User: How does the starting nanobody sit on its target, a PqqD family protein from an uncultured Eubacterium species?
Target sequence: MKQTDGYLLRKVAEDYVLVPYGKRTEEVSQLITLSETAAFIYQCAGVADSLDDLVQMVCREYAADAAVVREDVCNVLTVLKTQGVLS
Starting design: QVKLEESGGGLVQAGGSLRLSCAASGRTDSINVVGWFRQTPGKERELVAAINWGNGNTHYADSVKGRFTISRDNAKSTVYLQMNSLKPEDTAVYYCAALSLRKTYSYWGPGTQVTVSS

A model of the two together, with the target as the first chain:
């Protein structure tokens, strides 16, 4: 999985925002707000080798059940890919 | 809260077409994406197609590209999945889901059965 170039992840109050920069600002009119968990998944997706690897990273961070984590990760990835910030 | 209701499923011959509908009601202002997922017994639920609630951008699973089209009705809170050139391997329960990056939850419909006979 690969993060789309031209976004910066910023913490704003209790949430995170993907902020476009450079040439990306010409294509993007909406900011994307993420929960802390969704932002963590986004960051890990840039370095994970597979879905299973990503799920394991999330399980280690949150000490959570793998089946529940896998569903949440898949949902977040679906949104990120549809928003165009991940491929 | 968001309520989703699927319709349009049924039995169809291979090579045929079906159009699924997903009606959304309630508070939709937090939704990022509406997606169609499918599941066969003994397998994990898989993404079929998704549409960005705001700008209408779409994303498709490789297995359905060129055959399925996701769209949204501008006048209604309804998302459609047009399924053409159906194959027996498309047989599944199809679920509509509303997904948000800001919330840790998703809303799912009860599902609609699609059966493609050879």
């Amino acid at each position: 999985m690969k993060q789309t170039d031209g976004y910066l992840l910023r913490k704003v109050a209790e949430d995170y925002v993907l902020v476009p920069y450079g040439k990306r600002t010409e294509e993007v009119s909406q900011l994307i707000t993420l929960s802390e968990t969704a932002a963590f998944i986004y960051q890990c997706a840039g370095v994970a080798d597979s879905l299973d690897d990503l799920v394991q990273m999330v399980c280690r961070e949150y000490a959570a059940d793998a089946a529940v984590v896998r569903e949440d990760v898949c949902n977040v990835l679906t949104v990120l890919k549809t928003q165009g910030v991940l491929s | 809260q968001v309520k989703l209701e699927e319709s349009g499923g049924g039995l169809v011959q291979a090579g045929g077409s079906l159009r699924l509908s997903c009606a959304a009601s309630g508070r939709t202002d937090s939704i990022n994406v509406v997606g169609w997922f499918r599941q066969t017994p003994g397998k994990e639920r898989e993404l079929v197609a998704a549409i960005n609630w705001g700008n209408g951008n779409t994303h498709y699973a490789d297995s359905v590209k060129g055959r399925f089209t996701i769209s949204r009705d501008n006048a209604k809170s309804t998302v459609y999945l047009q399924m053409n050139s159906l194959k027996p391997e498309d047989t599944a329960v199809y679920y509509c889901a509303a997904l948000s990056l800001r919330k840790t939850y998703s809303y799912w419909g009860p599902g609609t059965q699609v059966t493609v006979s050879s």

Advisor: It lies mainly along one target helix. Numbering each chain sequentially, binder N32, V33, L47, A50 and L99 cover target T78, V79 and T82. In CDR3, L101 nestles among target L34, V76, V79 and L80 and forms a backbone hydrogen bond with S35. Binder E44 and R102 make salt bridges to target R70 and D15. All structures and binding outcomes here are computed, not measured.

User: Call the best design so far the template. Does N52->D in CDR2 strengthen binding?

Advisor: Yes, stronger binding is predicted. Both side chains hydrogen-bond to target Q83, so no new contact explains it, though a carboxylate may be a better partner for that amide. This mutant becomes the template.

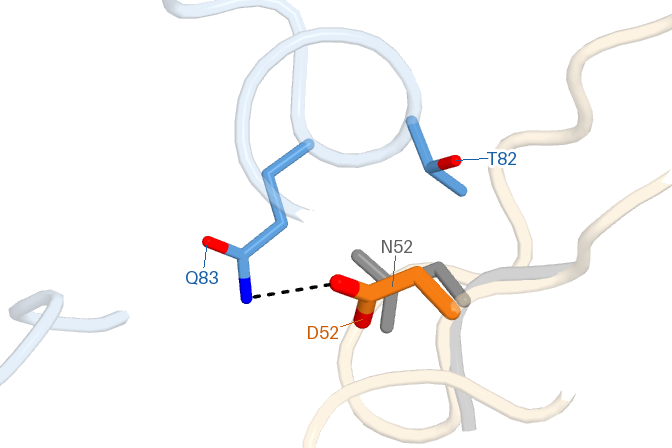
N52->D near target T82 and Q83, with the old side chain gray, the new one orange and target residues blue. Dashes in these pictures mark polar contacts in a single prediction; the discussion ignores those that don't recur across predictions.

User: Are L99->Y and T104->K in CDR3 tolerated?

Advisor: No, much of the predicted affinity is lost. In the template, L99 rests against target N75, T78 and V79, and T104 against T37. The mutant finds no reliable placement. Tyrosine may crowd the helix, but either swap could be responsible.

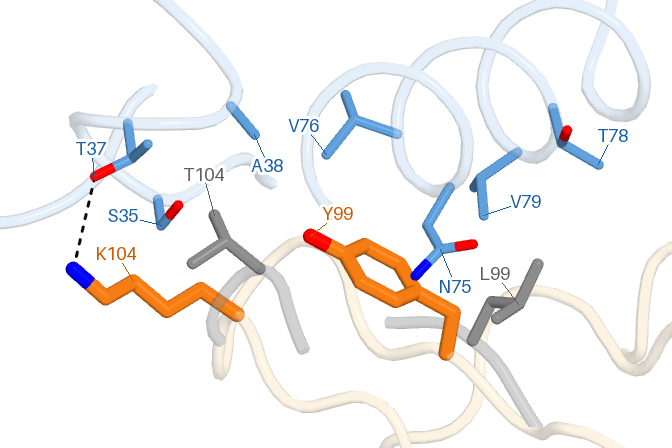
L99->Y and T104->K with target T37, N75, T78 and V79.

User: Is the binder worse after K103->Y?

Advisor: No, it is predicted to bind about the same. Neither side chain at this CDR3 position holds a lasting target contact, which likely explains the indifference. Neighboring R102 adds some contact with target D15, but the template keeps K103.

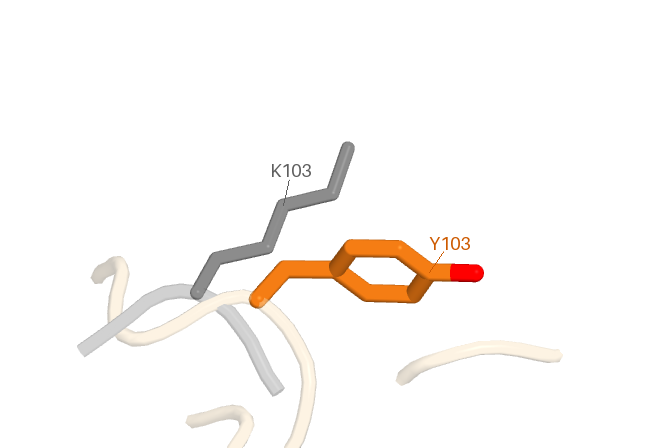
K103->Y, with no target residue near enough to draw.

User: Do D52->N and T104->I give stronger binding?

Advisor: No, modelled binding weakens sharply. D52 bonds to target Q83 and T104 touches T37, whereas the mutant has no dependable pose. Since N52 merely restores the starting residue, isoleucine is the likelier cause, perhaps because this spot prefers a polar group.

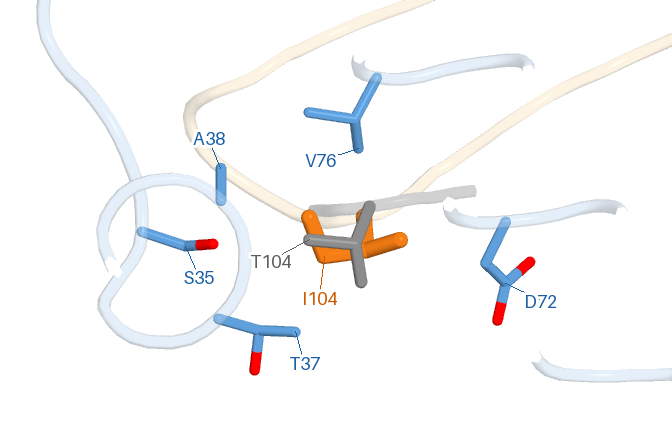
T104->I among target S35, T37, A38, D72 and V76.

User: Can the template take G54->I and T104->E without losing affinity?

Advisor: Yes, and predicted affinity even improves. In CDR2, G54 has no regular partner and I54 only grazes target Q30. E104 gives up threonine's contact with T37 and settles on no other. The contacts don't explain the gain, and neither swap can claim it alone. Both are carried forward.

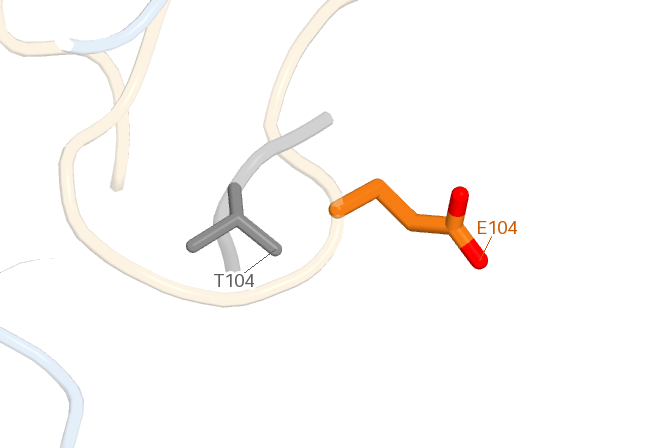
T104->E, with the old binder laid onto the new pose and no target residue close enough to show.

User: Do N32->M and V33->Y in CDR1 make a worse binder?

Advisor: Yes, far worse by prediction. Both original residues lean on target V79, and V33 also on T82. The mutant cannot be placed with confidence, possibly because the larger pair doesn't fit so close to the helix.

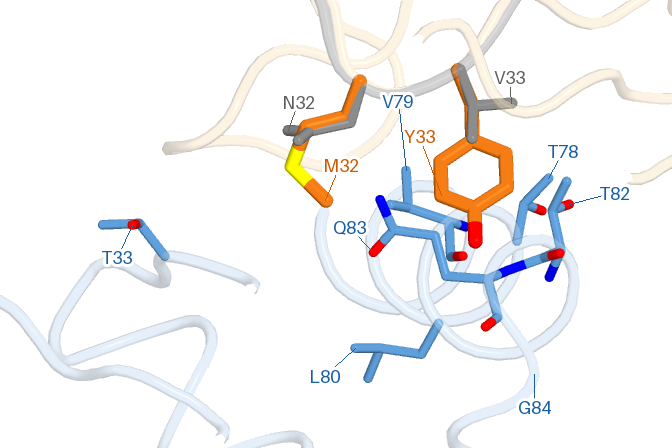
N32->M and V33->Y laid onto the earlier pose, beside target V79 and T82.

User: Does L99->G bring stronger binding?

Advisor: No, computed binding falls steeply. Glycine removes the side chain covering target N75, T78 and V79, and no convincing pose remains. Lost hydrophobic contact and a looser loop could both contribute.

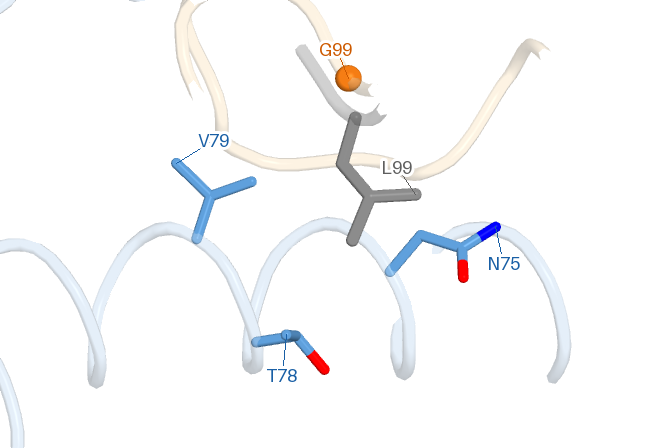
L99->G laid onto the earlier pose, facing target N75, T78 and V79.

User: Are Y105->R and S106->G in CDR3 tolerated?

Advisor: Yes, and predicted affinity rises. Y105 hydrogen-bonds to target S35 and touches D72 and V76. R105 instead forms a salt bridge with D72 and a backbone hydrogen bond to N75. G106 loses serine's bond to N75, while binder E104 now reaches target S35 and T37, and E44 gains contact with R70. Charge pairing and a reseated loop plausibly help, though the swaps share the credit. Both join the template.

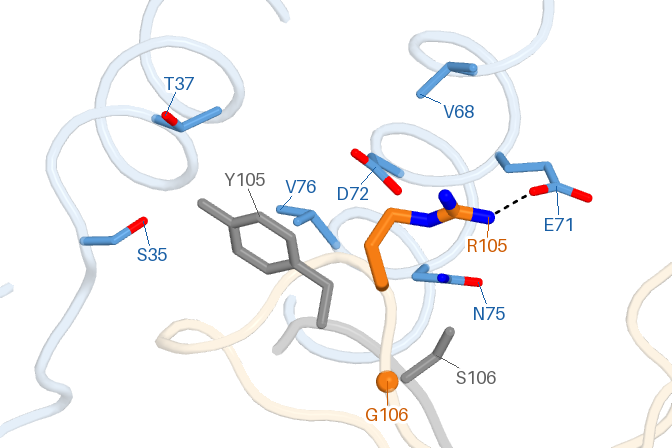
Y105->R and S106->G near target S35, T37, D72 and N75.

User: Is binding worse with L99->V?

Advisor: Yes, it is predicted to be much worse. Leucine spans target N75, T78 and V79, but valine reaches only V79. Being hydrophobic is apparently not enough without leucine's length.

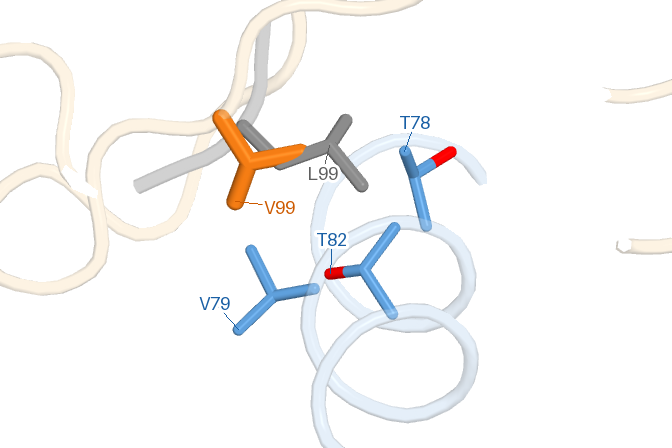
L99->V near target T78, V79 and T82, with the old binder laid onto the new pose.

User: Do V33->K and R105->Y strengthen binding?

Advisor: No, predicted binding drops heavily, with no trustworthy pose. Lysine puts a charge where valine meets target V79 and T82, and tyrosine cannot keep the salt bridge to D72. Earlier templates dock with Y105, which casts suspicion on K33 without isolating it.

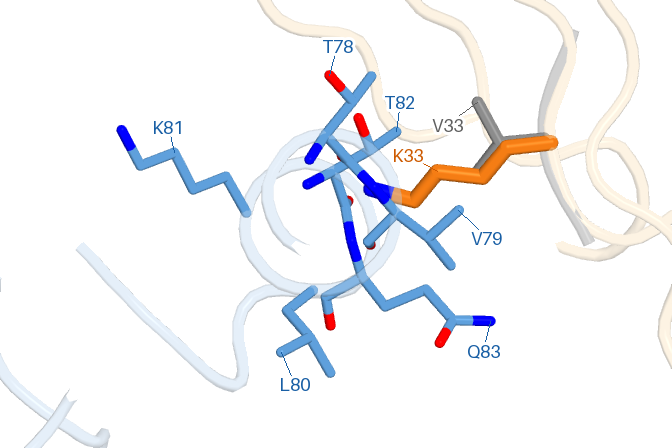
V33->K laid onto the earlier pose, against target V79 and T82.

User: Does affinity survive N57->K and L101->I?

Advisor: No, some modelled affinity is lost. CDR2's N57 brushes target T82, and K57 adds only faint contact with Q83 and G84. I101 keeps the bonds to S35 and most of leucine's hydrophobic neighbors, but misses A38. Binder L99 also loses target V79, and R105 its bond to N75. Isoleucine's different branching may shift the loop, though lysine could contribute.

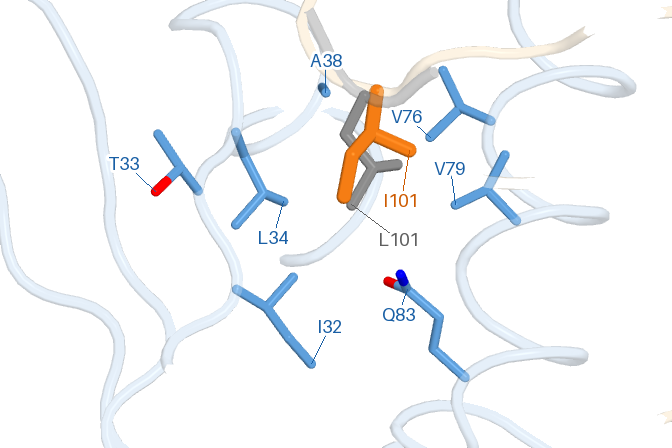
L101->I among target L34, A38, V76 and V79.

User: Is the binder worse after D52->R and L99->D?

Advisor: Yes, the prediction is far worse, and the pose is unresolved. Arginine reverses the charge of the residue bonding to target Q83, and aspartate brings a charge to leucine's patch on T78 and V79. Given the other results at 99, losing leucine may be enough.

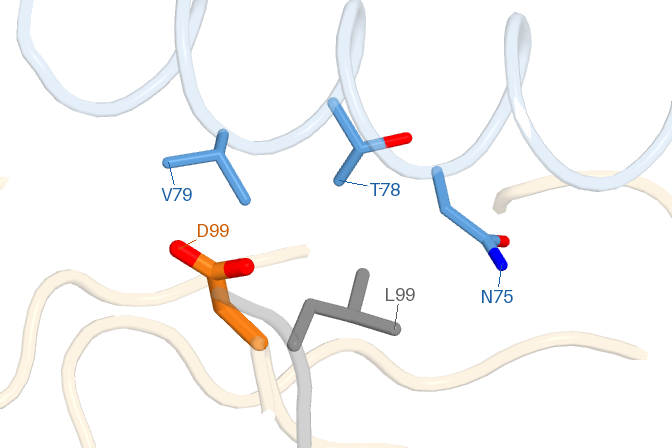
L99->D laid onto the earlier pose, beside target N75, T78 and V79.

User: Do I51->N and E104->D improve binding?

Advisor: No, computed binding weakens greatly. CDR2 position 51 only skims target T82 either way. By now E104 hydrogen-bonds to target S35, the A38 backbone and, through its own backbone, N75, while touching T37, D72 and V76. D104 holds none of these, and R105 loses its bond to N75. Aspartate is probably too short, although N51 might also disturb the nanobody's fold.

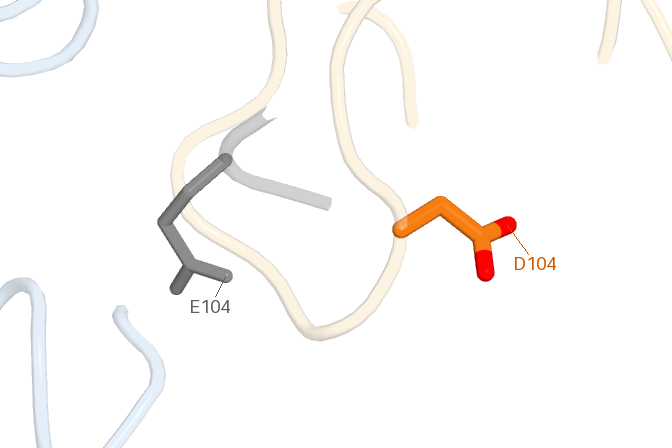
E104->D, with the old binder laid onto the new pose and no target residue in drawing range.

User: Are S100->D and R105->Y tolerated?

Advisor: No, predicted affinity declines. CDR3 position 100 makes only glancing contact with target V79 in both forms. Y105 trades arginine's salt bridge and backbone bond for light touches on D72 and N75. Binder L101 also loses A38 and one bond to S35, and R102 its salt bridge to target D15. The loop seems to loosen, through either swap or both.

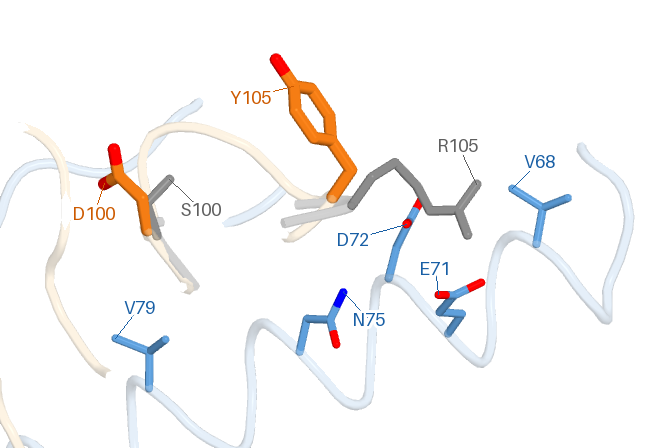
R105->Y and S100->D near target D72, N75 and V79.

User: Do N32->E and R105->K leave a worse binder?

Advisor: Yes, a much worse one is predicted, with no credible pose. Glutamate puts a charge where N32 meets hydrophobic target V79. Lysine keeps the positive charge but lacks arginine's forked tip for pairing with D72. Their effects can't be separated.

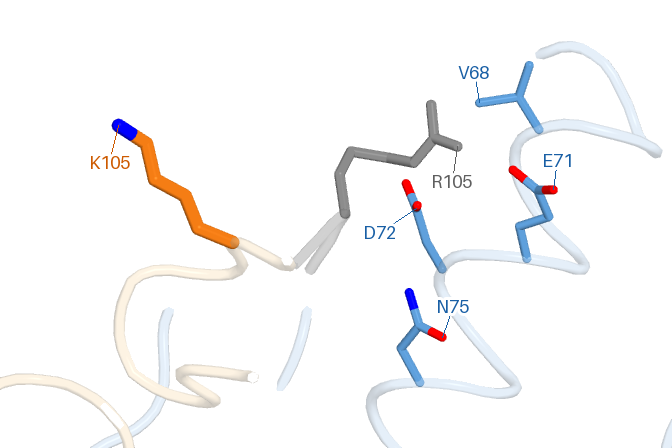
R105->K laid onto the earlier pose, near target E71, D72 and N75.

User: Does L101->G give stronger binding?

Advisor: No, modelled binding collapses, and the binder has no assured position. Leucine fills the pocket lined by target L34, A38, V76, V79 and L80. Glycine would leave it empty and probably unsettle the backbone bonds to S35.

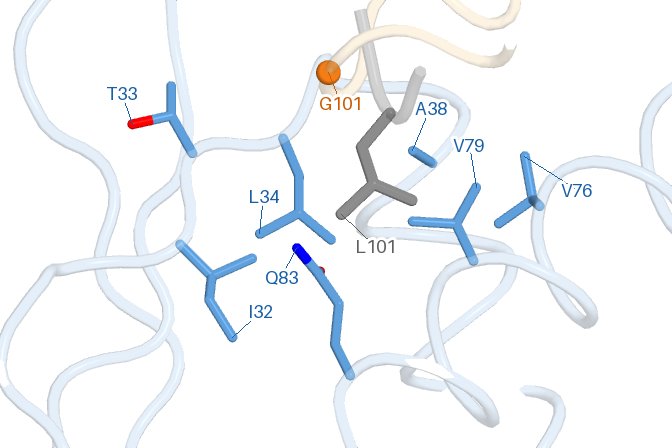
L101->G laid onto the earlier pose, among target L34, A38, V76 and V79.

User: Which design is best overall?

Advisor: The template carrying N52->D, G54->I, T104->E, Y105->R and S106->G. It is predicted to bind far better than the start, with a confidently modelled interface.
Final design: QVKLEESGGGLVQAGGSLRLSCAASGRTDSINVVGWFRQTPGKERELVAAIDWINGNTHYADSVKGRFTISRDNAKSTVYLQMNSLKPEDTAVYYCAALSLRKERGYWGPGTQVTVSS

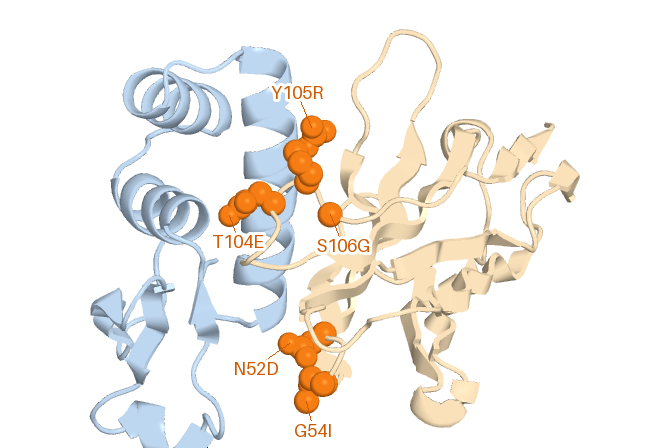
The final complex, with the target pale blue, the binder pale orange and side chains changed from the start as orange spheres.

User: What does this target want from a binder?

Advisor: The predictions favor two CDR3 leucines: L99 across target N75, T78 and V79, and L101 in the pocket beside L34, with its backbone bonded to S35. Around them, they favor aspartate at 52 for target Q83, glutamate at 104 to reach S35 and A38, and arginine at 105 for D72, the last two supported only by paired swaps. Binder E44, R45 and R102 add salt bridges to target R70, E71 and D15, while position 103 accepts lysine or tyrosine.

The predictions argue against shrinking either leucine. More tentatively, they disfavor bulky or charged replacements at 32, 33 and 99, and isoleucine, lysine or the shorter aspartate at 104.